Side-chain substitutions in a minibinder for a sterol carrier protein

A surface that mixes exposed hydrocarbon with charge poses a double problem: a binder must cover the nonpolar atoms without depriving their polar neighbours of partners. The site considered here, on a sterol carrier protein from Halobacteriales, set methionine, valine and leucine among acidic groups, lysine and accessible backbone. All structures and binding effects below, however plausible, were computed rather than measured.

Target sequence, possibly a single domain: MADGLIFPSSEWFDNYQEKVNNSEEYAEKSAGWGVDFNGDFIFKMTDMPLDEIDVDAMPEHLQDELDQYVSEGASGHTGQTFVGLEDGECTDAYLIESEDEVDNGFKLTGTYENWVELTKGNIGAVDGMMSGKFELDGDMQKILQYSDAATLLTECATEVDTVFAHEEY

Starting binder: DVSDFFSSDDEKEELIELLLRFSRESMENIDARLEEMREKIERTKDEEEREEQERELQDYSDRSEEGMYRFVDRFLRQLEQ

The two are predicted to dock like this:
Amino acid sequence: MADGLIFPSSEWFDNYQEKVNNSEEYAEKSAGWGVDFNGDFIFKMTDMPLDEIDVDAMPEHLQDELDQYVSEGASGHTGQTFVGLEDGECTDAYLIESEDEVDNGFKLTGTYENWVELTKGNIGAVDGMMSGKFELDGDMQKILQYSDAATLLTECATEVDTVFAHEEY
Amino acid sequence: DVSDFFSSDDEKEELIELLLRFSRESMENIDARLEEMREKIERTKDEEEREEQERELQDYSDRSEEGMYRFVDRFLRQLEQ
């Protein structure tokens, strides 16, 4: 049995939301975010390595999440998460089946490998956008103005006790 | 609103300065990654594996350059409305 939380499961994002909401620095640096504009995100992950993972060895509830939330298309296996961010708080963090389920102001798309590197703190969010590791749909000016908050969100991700399926299974 | 009036030109200057700072930092990170990849290629003895690594390096370099150009172009377009 794996110790820790499988990225990007529902359990992982529940813990991530808790880490963000317990960060006083994030609350300070993200003050104003999502006020007078939609600050909520879709995080889209592509090229998930499901053909390189022993999915049948995973806990059944995680297999159920893969079946429900992961689709296959031109960008390989893909998954999406809604993360609500407003004025110092993470209001939502949950898996979605389709963009139509939510009302986001921003969308950040990257490969599974790039999301893993971001989650480990090996690349920064703004740096990833600048270098083409992530594609941002949304107000780029707001992103750069709140770059300290973006750094703190990445730091919060590094605080989750994470297990990566491609390494465990 | 006085803050709106003041922020138009000053805000644009600040945003351009942020863009330039982050562009420089990103270029430094890309260069560092390319150096790591070149070092790995130098210590790889298998010719087929080395050729694959050289293709990966070139692809990373090309995609990074394109990504930077696209980000800067899109940012500037949003700034000009």

The binder had 81 residues, so every higher residue number below belongs to the target. Binder helix 2 laid L15, L18, L19 and F22 around target L144, while S26 and N29 hydrogen-bonded to D127. Helix 3 placed F71 and F75 against target M140 and paired R70 and R74 with E135. Each candidate was compared with its parent, the best design up to that point.

1. With F22V/R70K, predicted binding came out far weaker than for the parent. F22 had reached target V126, L144 and S147, whereas valine met only L144. K70 found no lasting partner, and both salt bridges to target E135 disappeared. The costs of lost packing and lost charge pairing could not be separated.

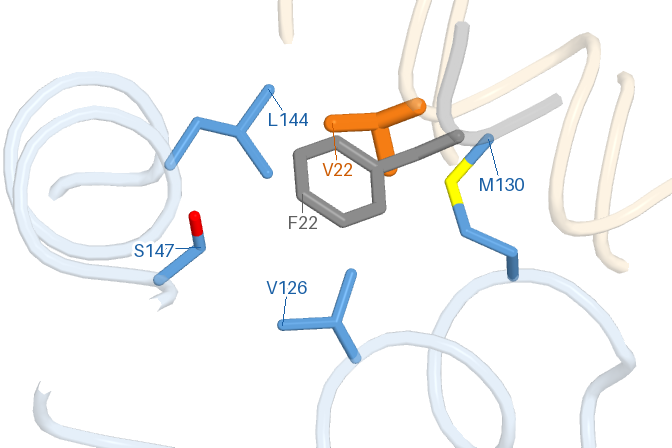
F22V near V126, L144 and S147, with the old side chain gray, the new one orange and target residues blue. The close-ups each come from a single predicted structure, whose polar contacts are dashed; the text counts only contacts that most of the models share.

2. The sequence containing S26D/R74Y/F75L was predicted to bind far more loosely. No reliable complex emerged, so the explanation is an inference: aspartate put a negative charge where S26 had bonded to target D127, tyrosine removed a charge that complemented E135, and leucine offered less surface to M140 and L144.

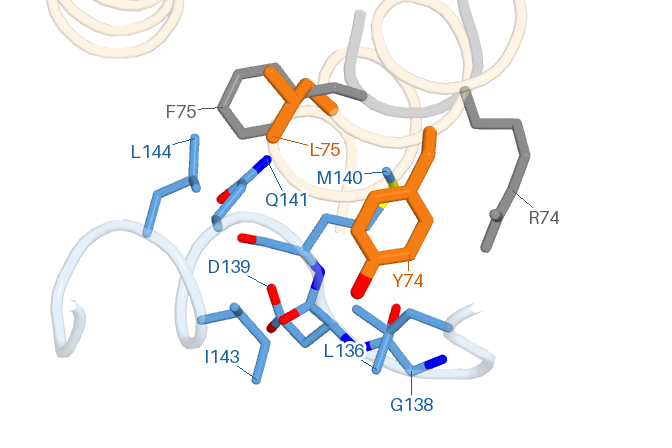
R74Y and F75L laid onto the parent's pose near target L136, M140 and L144.

3. F22N/Q78E rendered the modelled binder less potent at binding. N22 still met target V126 and L144, but presented an amide to hydrocarbon and lost S147. E78, on helix 3, gave up glutamine's hydrogen bond to the target G138 backbone and lay near D139, which probably repelled it.

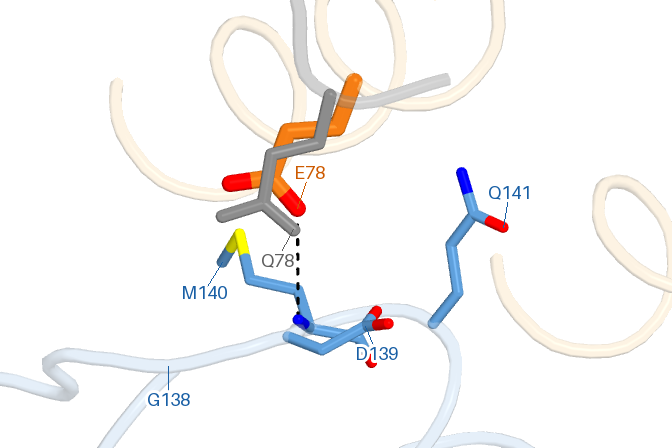
Q78E beside target G138, D139, M140 and Q141.

4. The change L15Q/S26T brought a predicted improvement in binding. Q15 lay against target Q141 and Q145 as leucine had, perhaps suiting those polar neighbours better. T26 preserved the hydrogen bond to D127 and the contact with M130 and, being one methyl group larger, also reached S131. This candidate became the parent.

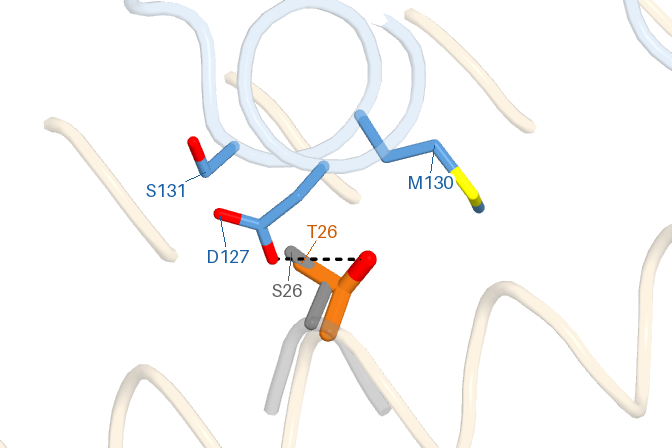
S26T beside target D127, M130 and S131.

5. With F22L/F75Y, computed binding came out about equal to the parent's. L22 retained target L144 but released V126 and S147, while Y75 covered M140, Q141 and L144 just as phenylalanine had. An added ring hydroxyl thus appeared tolerable at position 75. Neither substitution was kept.

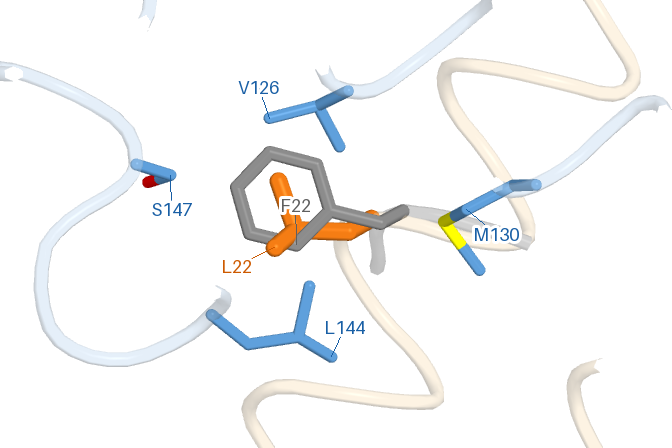
F22L near target V126, L144 and S147.

6. The sequence containing N29W/Y60F/R63Q was predicted to bind more tightly. W29 exchanged asparagine's hydrogen bond to target D127 for a broad ring lying across I123 and D127. On helix 3, F60 settled against target K133, which tyrosine had only grazed. Q63, replacing a scarcely engaged arginine, hydrogen-bonded to K133 and the G132 backbone, and binder S64 also bonded to K133. Greater burial and the removal of a positive charge near lysine may both have helped. All three substitutions passed into the new parent.

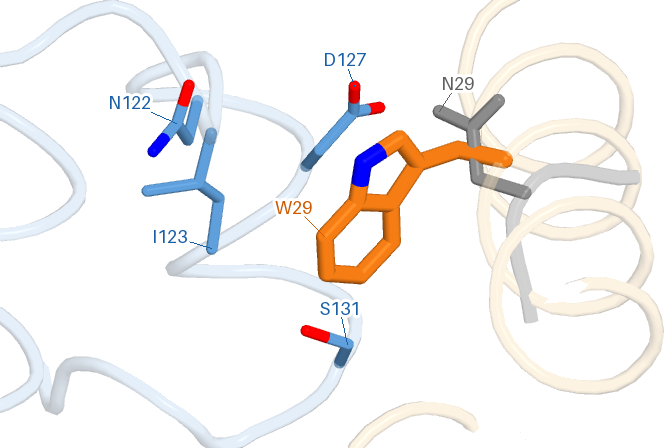
N29W near target N122, I123 and D127.

7. S7G/E25H left the binder about equally potent in predicted binding. Position 7, on helix 1, had no persistent target contact before or after. H25 hydrogen-bonded to target D127, which glutamate had hardly reached, but the new bond brought no evident gain, and the parent was retained.

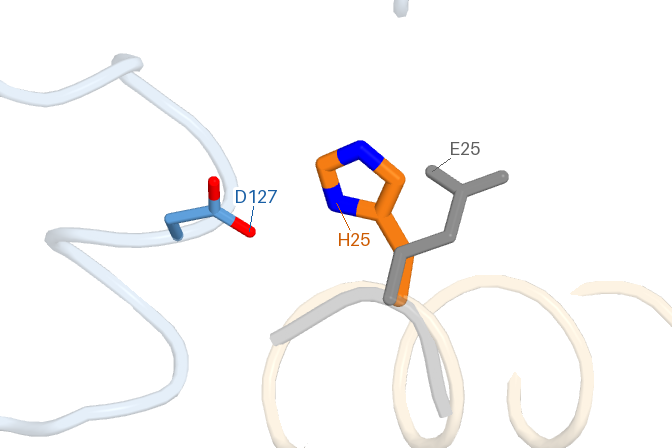
E25H beside target D127.

8. The change S23K/W29S produced a decline in computed binding. K23, like serine, only skimmed target M130. S29 lost I123 and most of its contact with D127, and binder F60, Q63 and S64 all lost contacts with K133. The tryptophan may have helped to seat this whole edge of the interface.

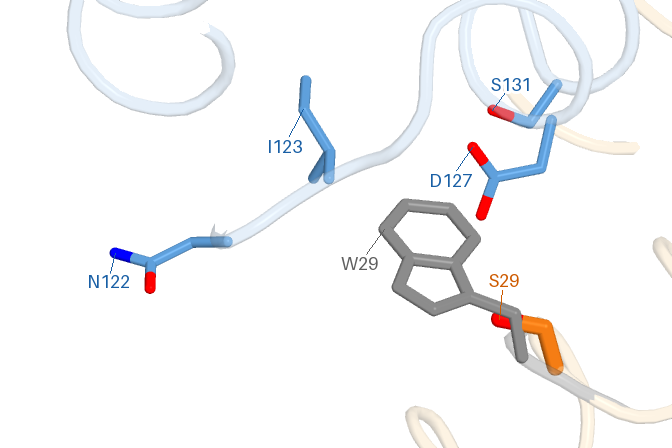
W29S near target N122, I123 and D127.

9. With F22L/S23A/F75S, predicted binding came out far weaker. L22 lost target V126, A23 gained a closer contact with M130, and S75 scarcely reached the M140 and L144 surface that phenylalanine had covered. Since F22L had been tolerated in candidate 5, loss of the ring at 75 was the likeliest cause.

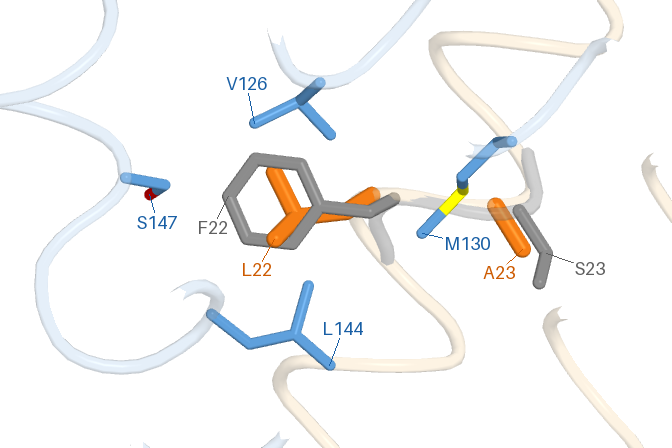
F22L and S23A near target V126, M130 and L144.

10. The sequence containing L19P/E25Q/Q78N was expected to bind far more loosely, and could not be placed on the target with confidence. L19 and E25 had made only marginal contacts, but proline lacks a backbone NH and may have disrupted helix 2. Asparagine may also have been too short for Q78's bonds to the backbone of target G138 and M140.

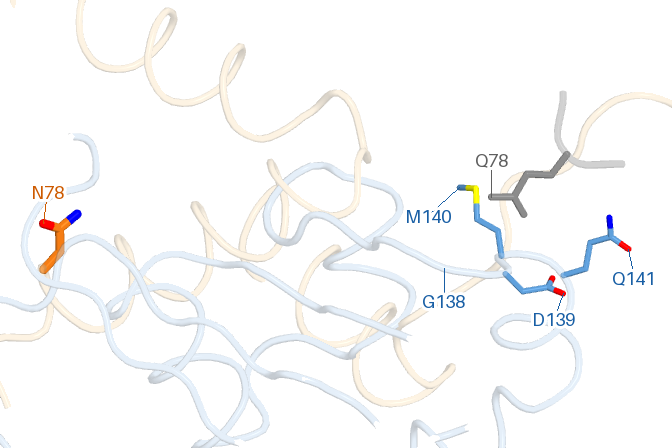
Q78N laid onto the parent's pose near target G138 and M140.

11. F22A/L34Q/R70K left predicted binding about as potent as the parent's and was not adopted. A22 touched only target L144, which binder L19 now also engaged, and position 34 remained outside the interface. Both salt bridges to E135 were lost. Similar losses had accompanied a large decline in candidate 1. The contacts did not explain the difference, although the newer parent may have depended less on these positions.

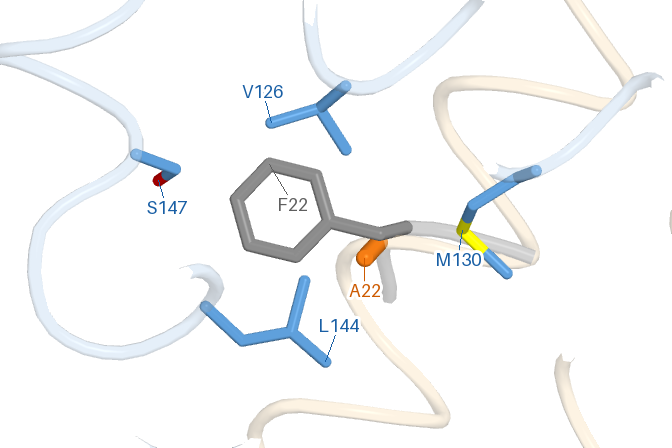
F22A near target V126, L144 and S147.

12. The change F22H/F71M/R74L led to a predicted decline. H22 kept target V126 and L144 and hydrogen-bonded to S147, while M71 kept M129, M130 and M140 but lost L144. L74 surrendered arginine's salt bridge to E135, its bond to the L136 backbone and its contact with M140. The helix 3 losses were a plausible cause, though none was tested alone.

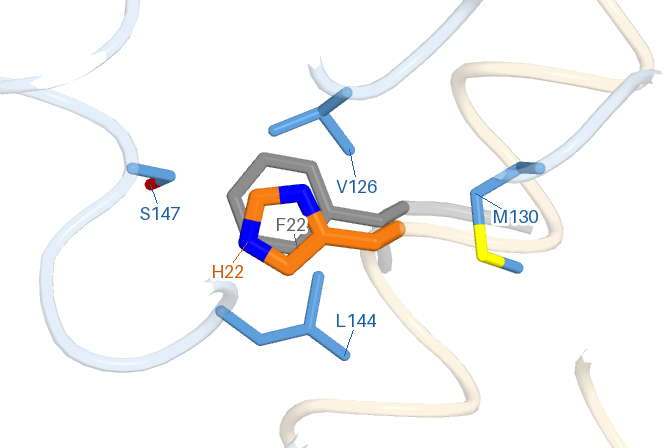
F22H near target V126, L144 and S147.

13. With Q15S/F75V, modelled binding came out far weaker. S15 hydrogen-bonded to target Q141 but no longer reached Q145. V75 still met M140 and L144 but lost Q141. Being small and branched near the backbone, valine probably filled the ring's space poorly.

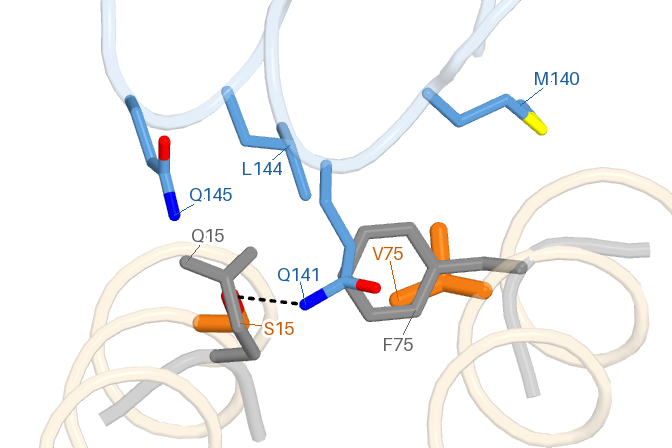
F75V and Q15S near target M140, Q141, L144 and Q145.

14. The sequence containing L19E/S64T/F75K was predicted to bind far more loosely and gave no trustworthy arrangement of the complex. In the parent, L19 had bordered target M130 and L144, and F75 had covered M140 and L144, so charges there were probably costly to bury. Whether T64 could keep serine's bond to K133 was unresolved.

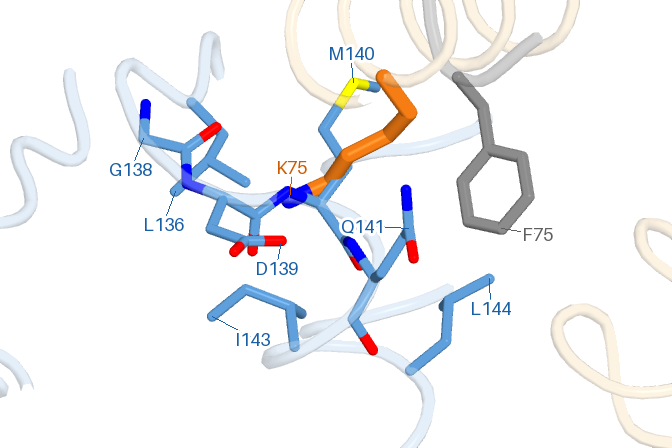
F75K laid onto the parent's pose near target M140, Q141 and L144.

15. Q15S/S64A left the binder about equally potent in computed binding, and the parent stood. S15 again traded contact with target Q145 for a hydrogen bond to Q141, and A64 lost the bond to K133. This tolerance of Q15S pointed to F75V as the main liability in candidate 13.

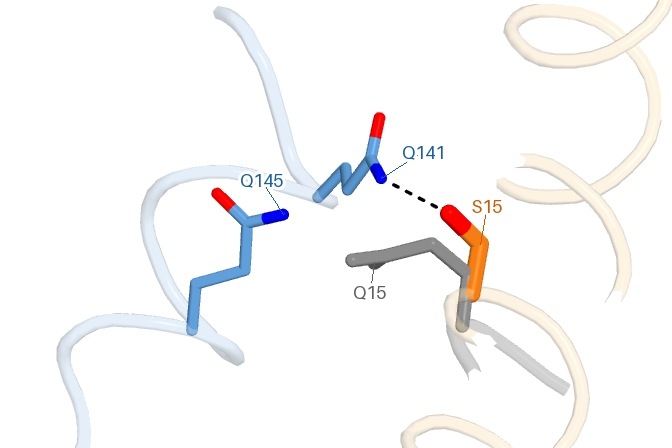
Q15S beside target Q141 and Q145.

16. The change L18T/F71V/L79T gave a large predicted decline. T18 kept target L144 but lost Q145, and position 79 remained at the fringe of Q141. V71 held M130 and M140 but fell short of M129 and L144, and binder R74 lost its salt bridge. Reduced coverage was a likely cause, and three β-branched residues may also have weakened the helices.

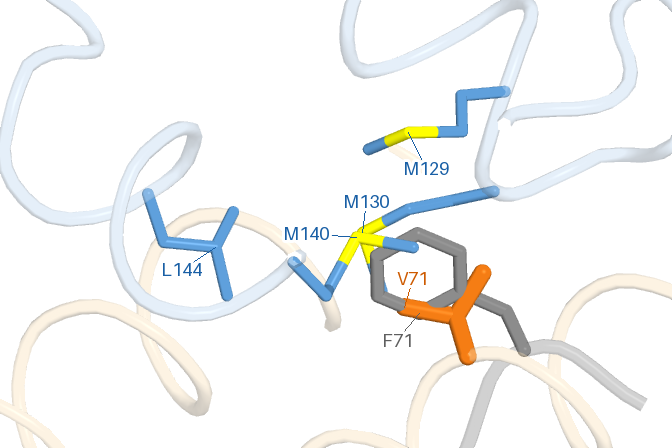
F71V among target M129, M130, M140 and L144.

17. With S23L/W29F/F60Y, predicted binding came out weaker. L23 engaged target M130 more fully than serine had, F29 still met I123 and D127, and Y60 still met K133. However, binder Q63 lost its bond to the G132 backbone and binder M68 its packing against M130, suggesting that the substitutions had unsettled their neighbours.

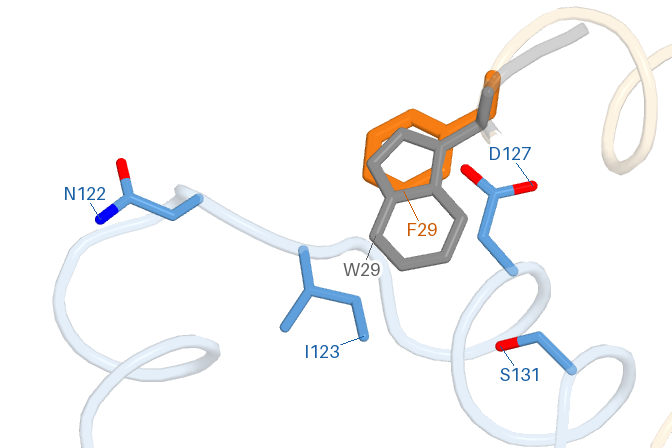
W29F near target N122, I123 and D127.

The best design overall was candidate 6, which carried L15Q/S26T/N29W/Y60F/R63Q. It had a confidently modelled interface and was predicted to bind far better than the starting design.

Final sequence: DVSDFFSSDDEKEEQIELLLRFSRETMEWIDARLEEMREKIERTKDEEEREEQERELQDFSDQSEEGMYRFVDRFLRQLEQ

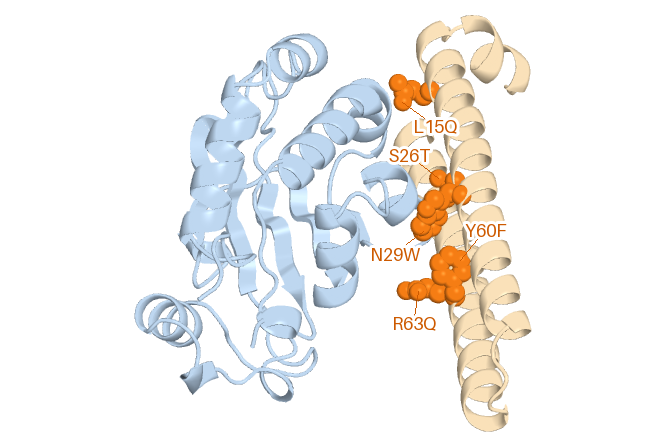
The final complex, with the target pale blue, the binder pale orange and side chains that differ from the start as orange spheres.

Because substitutions always came in groups, the preferences of single positions remain inferences. The predictions favored aromatic rings at binder positions 71 and 75, covering target M129, M130, M140 and L144, with tyrosine acceptable at 75. Beside this core they favored tryptophan at 29 over I123, threonine at 26 bonded to D127, phenylalanine at 60 and glutamine at 63 against K133, and a neutral polar residue at 15. Arginine at 74 and glutamine at 78 suited the exposed target backbone from L136 to M140. In the improved binder, the ring at 22, the hydroxyl at 64 and the salt bridges to E135 appeared dispensable. The predictions disfavored small side chains at 29, 71 and 75, charges facing the nonpolar patch, acids at 26 and 78 beside target aspartates, and proline within helix 2.